# Mutating a minibinder against DctP

The starting design is an 83-residue minibinder that rests two helices and a loop against its target, the TRAP transporter substrate-binding protein DctP from Halobacteria.

Target sequence: MQGGLGLAGLAGCVGLGGSGGGGGGSGNGSGGGGESATLKFAISGNQQSAHYKGAELLAETVDENSNGRLQLDVICCQKAGGPPEITKSVQQGTLDMRLSAVNNLAGITSAWLFCQLPCLWQEHRSMYDFFNQSDVVSRINEEARKNLTNVLMKAYWGSNGGSMRHLHATSKAGFTVPSGSSGQKMRVTESPIEKATVDQWGFSPSPVAWSETVSAMKQGVVDGIHIHYWWLYDSGMFNQIEYTVETATQDSPAVVQINQGSYEGLSEDLQDILDRSIEEVTSRQIELDIEQGNKGKRLIKEENSDIQIYQPTESEMKEWRQAAAPVYEQWLGEPGVEPEFVRKAAEFQSYDPPGRIS

Starting design: GLSKKEKILRAFLENLIDLAKKEVDSGEPLDEVVEIIEGSVASQSEDGGDDLDMEEFMAVYKEMRDESLPELEAREKAQEAKQ

Computed backbone of the complex, before any changes:
């Protein structure tokens, strides 16, 4: 039993073993057309998640484009371990590929921290277009690889949150602009940028662990949470929420990663097939993530009929954005918040974020 | 009793058990609902949840599932009788 998993993990199920040249005859004869390989692709999401649906679509696309010569073995639901174990496994090559929200890599690299700047992204889709189309992304990937040794970043997919982060309150709080915050305690992640944003708006940010958040809301330790719609729905936390303001504050992508040795162990033909197949699937996967967020918002409203979801007016959104501007002054130039990355993101969108970039 | 940590985890997981009840009441087969909820529990570490002790979290979930199973089965039978 253990031998099967260990053998598959160690070999990566790459038919060539990565030895192409030893005597130039790593394959059976002259052609690469006969070789085959299986890559383990770990994701955390369940079968209903946009992450899983994207991974399955990629597996199908790779199989079709290779005529069965390249297979992805999708491993979901943390069956390959939690995020830290999976990260180590991909670096070591015992897992070939993984999909990770970049925030889950923050303990290893700050390369993507700039994504968390408030109101950097004009529209949710613009973030994904930037990460998959802008030439500066090669520099972001290089920065990440300084600490993510033996790992290649191949594409950027949806966060699995389905939306940008919004403010959600456990009461009918009724605030529509930052001046209505009244020092209410807002659960945030450990992100110092998220904490600074919520603080600038006049809330009392409280970095509460995910597992403790429901208890904190029920006990009144926090008065709300700053989170994406799909996560609010999928965790069941929407049951604690009575009011939402759609601030569309921030989001960060997920990244498709592959172990460098596993990739280099593929023939050039299979490398090209994998790269092309990832490119073919990426736009559709992002659509699935956005659709998941829309579904989450709809289900929340259906299953919690007392919730009020407030869409700020243009002038109200201007107040949220302007109040967040000092966060840019605080963080631009710090590790992971490179002015070049922020400037290129703004230029790509033809959009002026609330803070000064130059 | 339950430790402070177990009570906190149960408060979180109660929302997922309540979601399971709603899905069974809507006509979804119980074994499919359980599988989906287990996947949701397992995936909670993707955003902001890196500090979860997933072994403990899953253990508490399984206890709550087993405690709730008689009610979930009764709800399934009641829903089937409507069909």
């Amino acid at each position: 039993m253990q031998g099967g998993l260990g053998l598959a993990g160690l070999a990566g199920c790459v038919g060539l073993g990565g030895s192409g040249g030893g005597g130039g005859g790593s394959g059976n004869g002259s052609g690469g057309g006969g070789e085959s390989a299986t890559l383990k692709f770990a994701i955390s999401g369940n079968q209903q998640s946009a992450h899983y649906k994207g991974a399955e679509l990629l597996a199908e696309t790779v199989d079709e484009n290779s005529n069965g010569r390249l297979q992805l073995d999708v491993i979901c639901c943390q069956k390959a371990g939690g995020p830290p174990e999976i990260t180590k496994s991909v670096q070591q090559g015992t897992l070939d590929m993984r999909l990770s929200a970049v925030n889950n890599l923050a303990g290893i690299t700050s390369a993507w921290l700039f994504c968390q700047l408030p109101c950097l992204w004009q529209e949710h889709r613009s973030m994904y277009d930037f990460f998959n189309q802008s030439d500066v992304v090669s520099r972001i990937n290089e920065e990440a690889r300084k600490n993510l040794t033996n790992v290649l970043m191949k594409a950027y997919w949806g966060s699995n949150g389905g939306s940008m982060r919004h403010l959600h309150a456990t009461s009918k709080a009724g605030f529509t602009v930052p001046s209505g915050s009244s020092g209410q305690k807002m659960r945030v992640t450990e992100s110092p940028i998220e904490k600074a944003t919520v603080d600038q708006w006049g809330f009392s940010p409280s970095p509460v662990a995910w597992s403790e958040t429901v208890s904190a809301m029920k006990q009144g330790v926090v008065d709300g949470i700053h989170i994406h719609y799909w996560w609010l729905y999928d965790s069941g936390m929407f049951n604690q929420i009575e009011y939402t303001v759609e601030t569309a504050t921030q989001d960060s992508p997920a990244v498709v990663q592959i172990n460098q040795g596993s990739y280099e162990g593929l023939s050039e033909d299979l490398q090209d097939i994998l790269d092309r197949s990832i490119e073919e699937v990426t736009s559709r996967q992002i659509e699935l993530d956005i659709e998941q967020g829309n579904k989450g918002k709809r289900l929340i409203k259906e299953e919690n009929s007392d919730i009020q979801i407030y869409q700020p007016t243009e002038s109200e959104m201007k107040e949220w954005r302007q109040a967040a501007a000092p966060v840019y002054e605080q963080w631009l130039g710090e590790p992971g918040v490179e002015p070049e990355f922020v400037r290129k993101a703004a230029e790509f969108q033809s959009y002026d974020p609330p803070g000064r970039i130059s | 009793g339950l430790s402070k940590k177990e009570k906190i985890l149960r408060a979180f997981l109660e929302n997922l058990i309540d979601l399971a009840k709603k899905e069974v009441d809507s006509g979804e087969p119980l074994d499919e609902v359980v599988e989906i909820i287990e996947g949701s529990v397992a995936s909670q570490s993707e955003d902001g949840g890196d500090d979860l002790d997933m072994e403990e979290f899953m253990a508490v979930y399984k206890e709550m599932r087993d405690e709730s199973l008689p009610e979930l089965e009764a709800r399934e039978k009641a829903q089937e009788a409507k069909q």

On the binder's first helix, Phe12 lies against a largely hydrophobic target patch that includes Trp210, Val214 and Met237. The second helix makes mostly polar contacts, reaching the target's Asn46, Gln78, Arg165 and Asp234. Every structure and every verdict on binding here comes from computation, not experiment.

## Round 1: N15Y

What happens when N15Y puts an aromatic ring on the binder's first helix?

Result: Predicted binding is weaker, so Asn15 stays. The asparagine nestles against target Gly236 and hydrogen-bonds to its backbone. Tyrosine may be too bulky for so close an approach, but the variant cannot be placed reliably enough to tell.

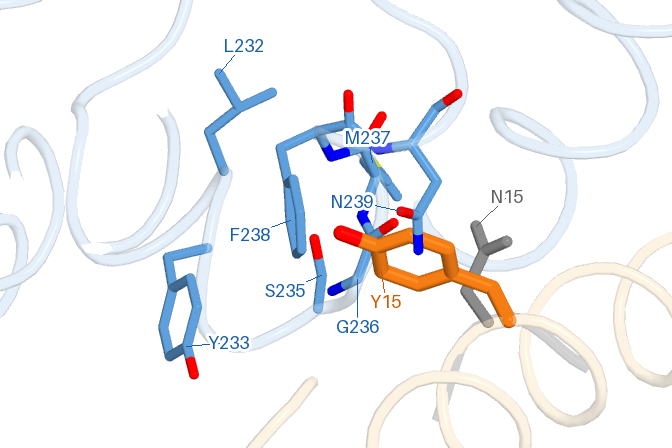
N15Y overlaid on the earlier design's pose near target Gly236 and Asn239, with the old side chain gray, the new one orange and target residues blue. These views use one predicted model apiece and draw its polar contacts as dashes; the text counts only contacts that most of the models share.

## Round 2: F12L and E14A

How does the binder fare with two smaller side chains, F12L and E14A?

Result: The pair weakens predicted binding and is dropped. Phe12 covers the target's hydrophobic patch, and Glu14 forms a salt bridge with target Lys218. Leucine offers less surface and alanine no charge, so either could be responsible, and the new pose is uncertain.

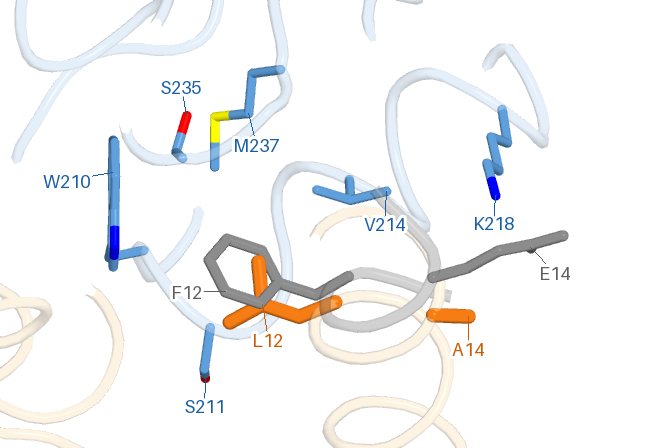
F12L and E14A beside target Trp210, Val214, Lys218 and Met237.

## Round 3: E14Q

What does E14Q do by removing the charge while keeping the shape?

Result: Binding is predicted to be weaker, and Glu14 remains. A neutral amide cannot form the salt bridge to target Lys218, which suggests that the charge matters, although there is no dependable pose to confirm it.

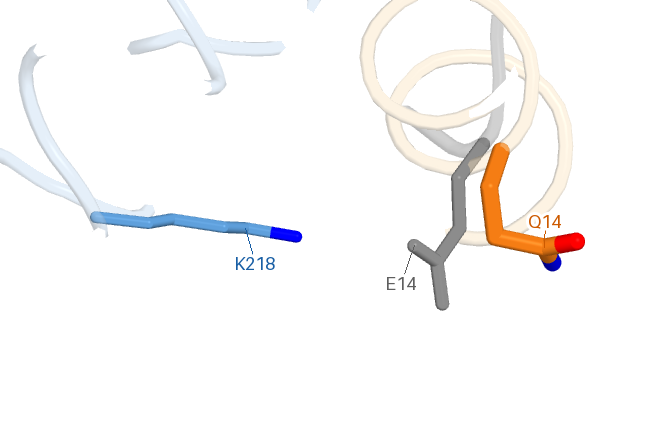
E14Q beside target Lys218.

## Round 4: E14L and Q44N

What if the hydrophobic E14L comes with a shorter amide, Q44N?

Result: Predicted binding weakens, and neither mutation is kept. Leucine cannot pair with target Lys218, and asparagine may fall short of target Trp210, to which Gln44 hydrogen-bonds. The variant's placement is unclear, and the two effects cannot be separated.

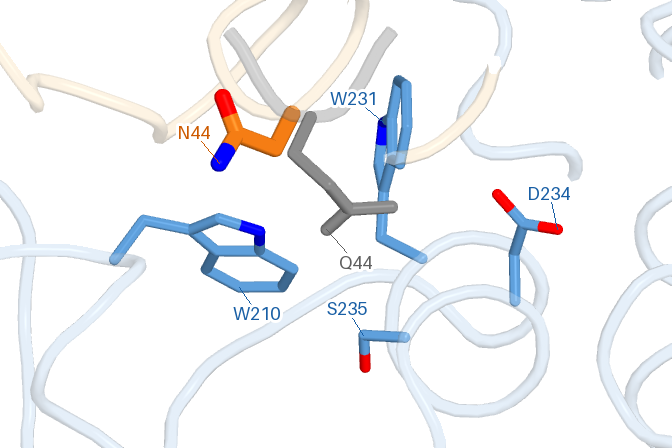
Q44N with target Trp210, Trp231, Asp234 and Ser235.

## Round 5: L19H

How does a polar ring, L19H, suit the first helix?

Result: It gives weaker predicted binding, leaving the starting design as the best design so far. Leu19 leans on target Tyr233, and histidine is plausibly a poorer partner for that nonpolar contact. How the variant sits is again unresolved.

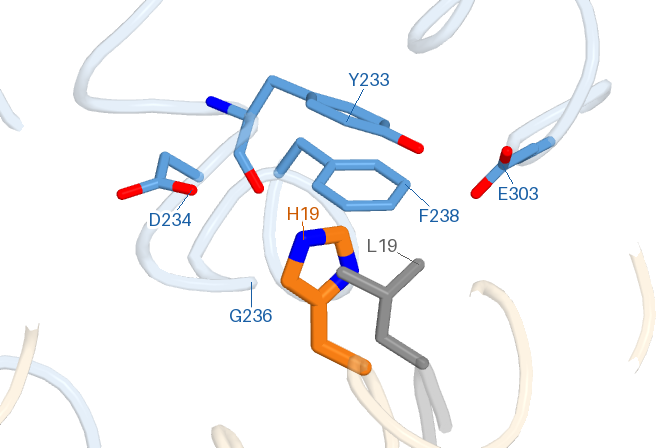
L19H near target Tyr233, Phe238 and Glu303.

## Round 6: D47Y

What follows when D47Y trades a charge on the second helix for an aromatic ring?

Result: Predicted binding is much stronger, and this becomes the best design so far. Asp47 forms a salt bridge with target Arg165. Tyr47 gives that up to pack against the target's Trp210, Trp231 and Asp234, and it hydrogen-bonds to Asp234. Burying a ring among tryptophans while satisfying its hydroxyl probably outweighs the lost ion pair.

Elsewhere, the binder's Gln44 and Asp51 gain hydrogen bonds to the target backbone, while its Ile8 and Ala11 lose touch with target Ser215.

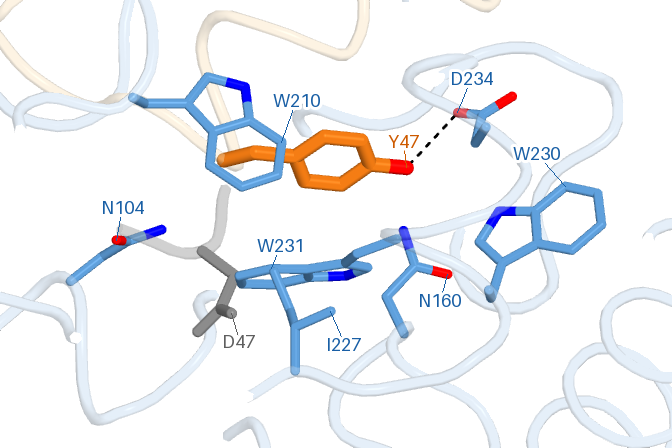
D47Y among target Trp210, Trp230, Trp231 and Asp234.

## Round 7: S26R and A42L

With Tyr47 in place, what do the longer side chains of S26R and A42L do?

Result: Together they strengthen predicted binding, and both are carried forward. Ser26 has no lasting contact, whereas Arg26 reaches target Glu303 to form a salt bridge. Ala42 only grazes target Gln78 at this stage, whereas Leu42 rests on target Cys77. Either new contact, or both, could explain the gain.

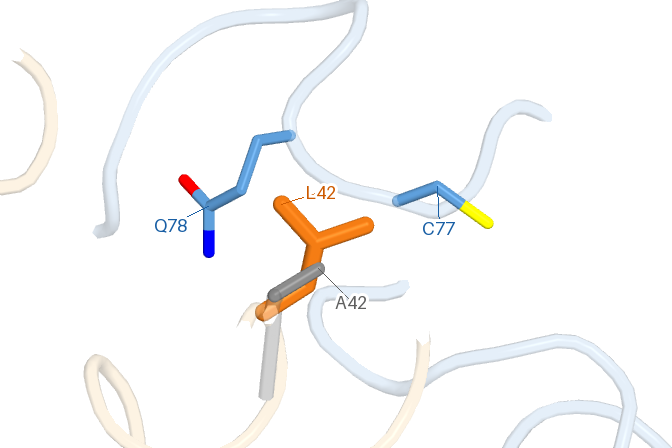
A42L beside target Cys77 and Gln78.

## Round 8: G48D

What comes of replacing a binder glycine with an acid, G48D?

Result: Predicted binding is essentially unchanged, so Gly48 stays. The glycine just brushes target Trp210. Asp48 forms salt bridges with the target's Arg165 and Arg187 and touches its Thr189, Trp210 and Trp231, while binder Asp51 loses its packing against Trp210. The cost of stripping water from a carboxylate may cancel what the new contacts offer.

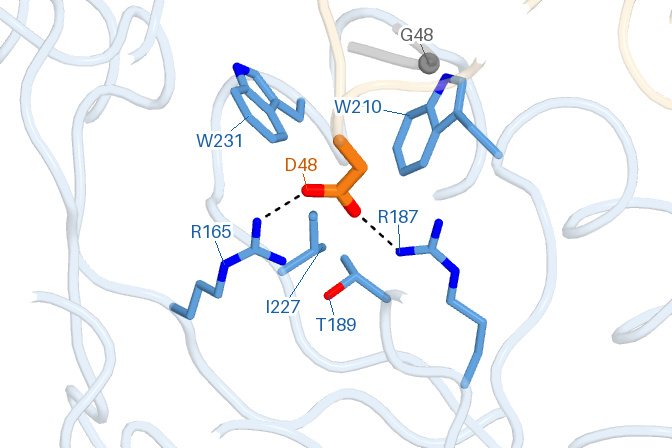
G48D near target Arg165, Arg187 and Trp210, with the old binder overlaid on the new pose.

## Round 9: S45Y

How does another tyrosine on the second helix, S45Y, affect the design?

Result: Predicted binding becomes much weaker, and Ser45 is retained. Its hydrogen bond to target Gln78 gives way to simple packing. Contacts also shift along the first helix, where Phe12 loses the target's Ser211 and Met237, so the large ring may be nudging the whole binder out of position.

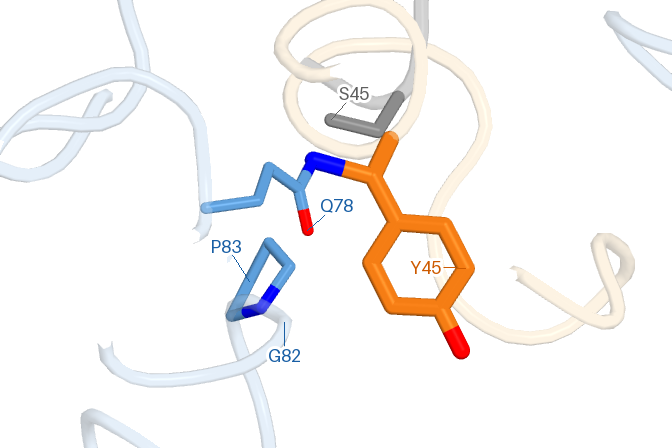
S45Y with target Gln78, Gly82 and Pro83.

## Round 10: Y47F

What changes when Y47F removes only a hydroxyl?

Result: The mutation weakens predicted binding and is set aside. Phe47 still lies against the target's Trp210 and Trp231 and adds its Ile227 and His228, but it cannot make the hydrogen bonds that Tyr47 now has with target Trp230 and Asp234. The polar tip therefore appears to contribute.

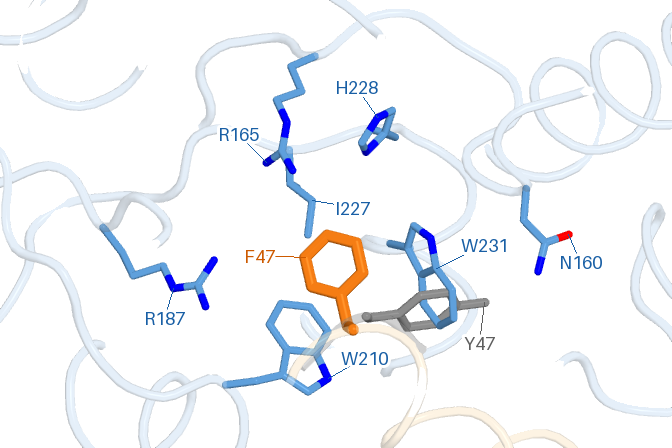
Y47F among target Trp210, Ile227, His228 and Trp231.

## Round 11: F12L and Y47W

What if one binder side chain shrinks, F12L, while another grows, Y47W?

Result: Binding is predicted to be far weaker, and both are discarded. Of Phe12's target partners, Leu12 keeps only Val214. Trp47 still meets the target's Trp210 and Trp231 but lacks tyrosine's hydrogen bonds. Both sites lose contacts, so neither mutation can take the blame alone.

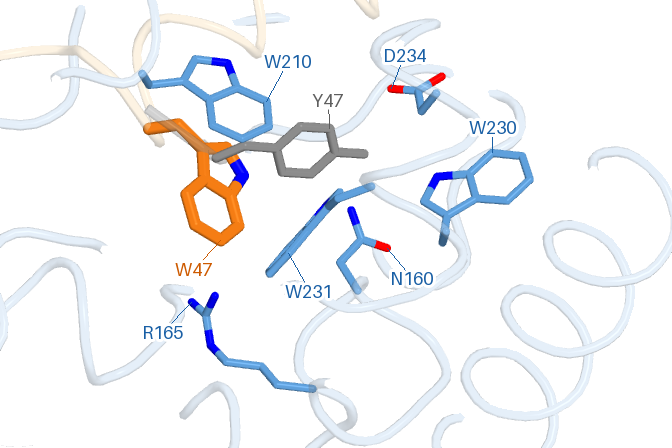
Y47W with target Trp210, Trp230, Trp231 and Asp234.

## Round 12: N15A and Y47E

How does trimming an amide, N15A, combine with introducing an acid, Y47E?

Result: The combination gives much weaker predicted binding and goes no further. Ala15 still touches target Gly236 but loses the hydrogen bonds to it and to target Asn239 and Gln240. Glu47 pairs with the target's Arg165 and Arg187, at the price of the ring and its bonds to target Trp230 and Asp234. The salt bridges apparently cannot repay the combined losses.

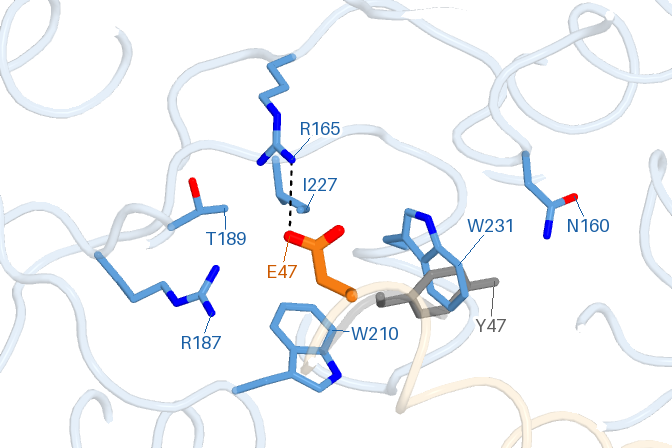
Y47E near target Arg165, Arg187, Trp210 and Trp231.

## Round 13: F12H and S40D

What is the effect of making both helices more polar with F12H and S40D?

Result: Predicted binding weakens sharply, and the best design so far stands. His12 keeps the target's Trp210 and Ser211 but loses its hydrophobic Val214 and Met237. Ser40 hydrogen-bonds to target Asp234, whereas Asp40 bonds to target Asn46 and sets a negative charge beside Asp234. Poorer packing and repulsion may both play a part.

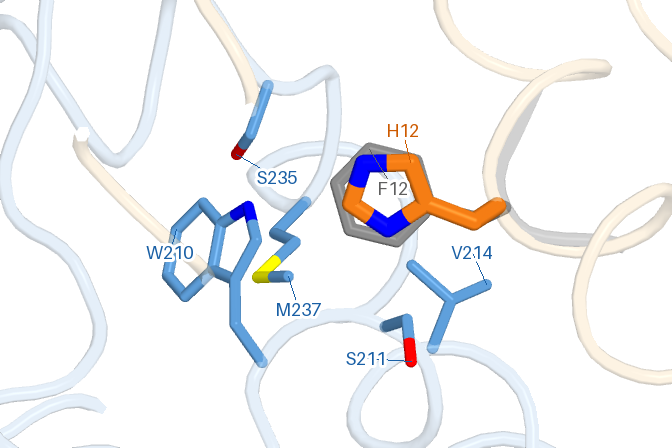
F12H with target Trp210, Ser211, Val214 and Met237.

## Round 14: G39Q

What does adding a long polar side chain, G39Q, do to the second helix?

Result: Predicted binding is weaker, so Gly39 is kept. Its backbone hydrogen bond to target Asn46 is replaced by packing, and binder Tyr47 trades target Asp234 for a hydrogen bond to target Arg165. Glycine may permit a close fit that the larger residue disturbs.

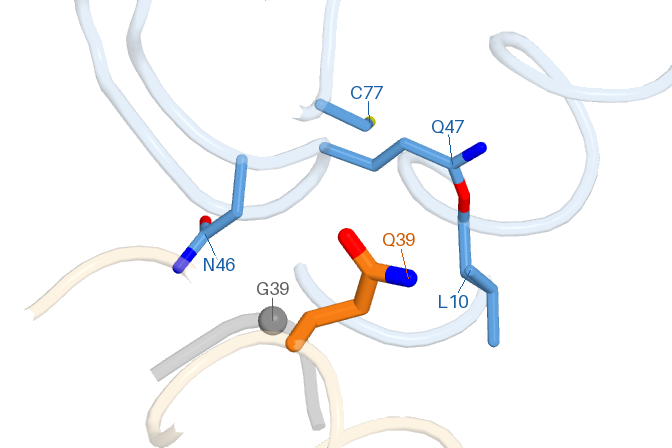
G39Q near target Asn46, Gln47 and Cys77.

## Round 15: I8M and Y47K

How do a flexible methionine, I8M, and a positive charge, Y47K, fare together?

Result: They weaken predicted binding, and neither is adopted. Met8 keeps isoleucine's contact with target Glu212 and adds target Ser211. Lys47 lies along the target's Trp210 and Trp231, but it lacks tyrosine's hydrogen bonds and brings its charge near target Arg165. Lysine looks the likelier cause, though it is not tested alone.

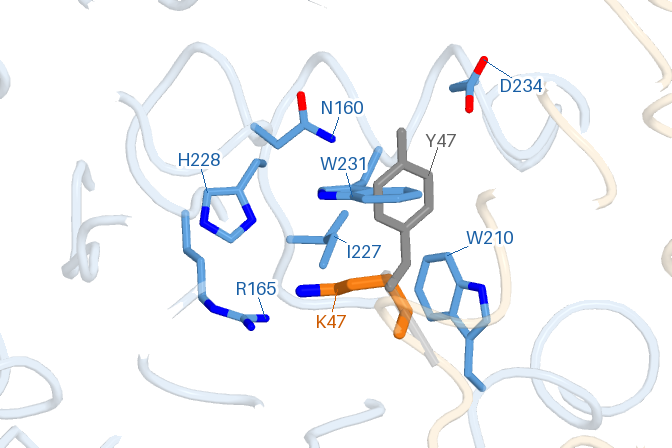
Y47K with target Arg165, Trp210, Trp231 and Asp234.

## Round 16: E23K

What happens when E23K reverses a charge on the first helix?

Result: Predicted binding is stronger, and the mutation is kept. Glu23 and Lys23 both merely skim target Tyr233, so direct contacts do not explain the gain. Elsewhere, binder Asn15 gains packing against target Asn239, and binder Asp51 loses it against target Trp210. Since Glu23 lies near target Glu303 in the starting design, a more favorable long-range charge interaction is one possibility.

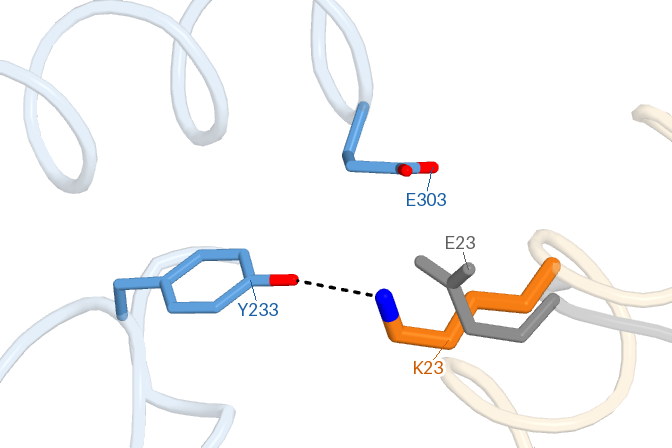
E23K near target Tyr233 and Glu303.

## What this target wants from a binder

The best design overall carries E23K, S26R, A42L and D47Y. Its interface is modelled with confidence, and its predicted binding is much stronger than that of the starting design.

Final design: GLSKKEKILRAFLENLIDLAKKKVDRGEPLDEVVEIIEGSVLSQSEYGGDDLDMEEFMAVYKEMRDESLPELEAREKAQEAKQ

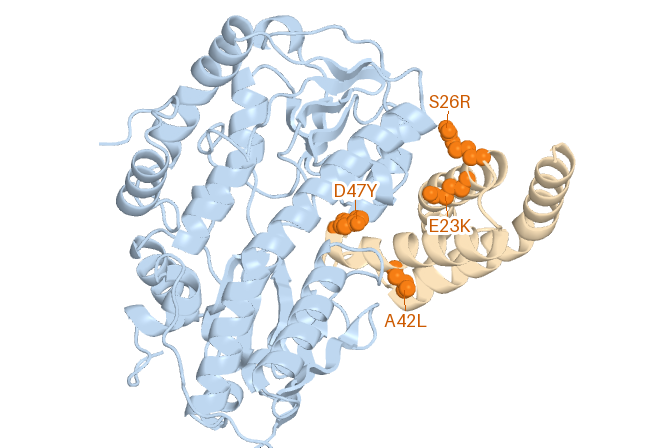
The whole final complex, with the target pale blue, the binder pale orange and the side chains that differ from the start as orange spheres.

Above all, the predictions favor tyrosine at binder position 47, with its ring against the target's Trp210 and Trp231 and hydrogen bonds to the target's Trp230 and Asp234. Along the same helix they favor small residues that make close hydrogen bonds: Gly39, Ser45 and probably Ser40.

On the first helix, they favor an acid at position 14 for target Lys218, asparagine at 15 for the target backbone at Gly236, and leucine at 19 for target Tyr233. Phenylalanine at 12 appears to suit the hydrophobic patch, though it is only ever changed alongside another residue. Positive charge is favored toward target Glu303, with Lys23 supported on its own and Arg26 only together with Leu42.

The predictions argue against bulk at binder positions 15, 39 and 45 and against a neutral residue at 14. Less directly, they disfavor a charge at 47 or an acid at 40, beside target Asp234. Salt bridges to the target's Arg165 and Arg187 are within reach, but no variant that makes them is predicted to bind more strongly for it.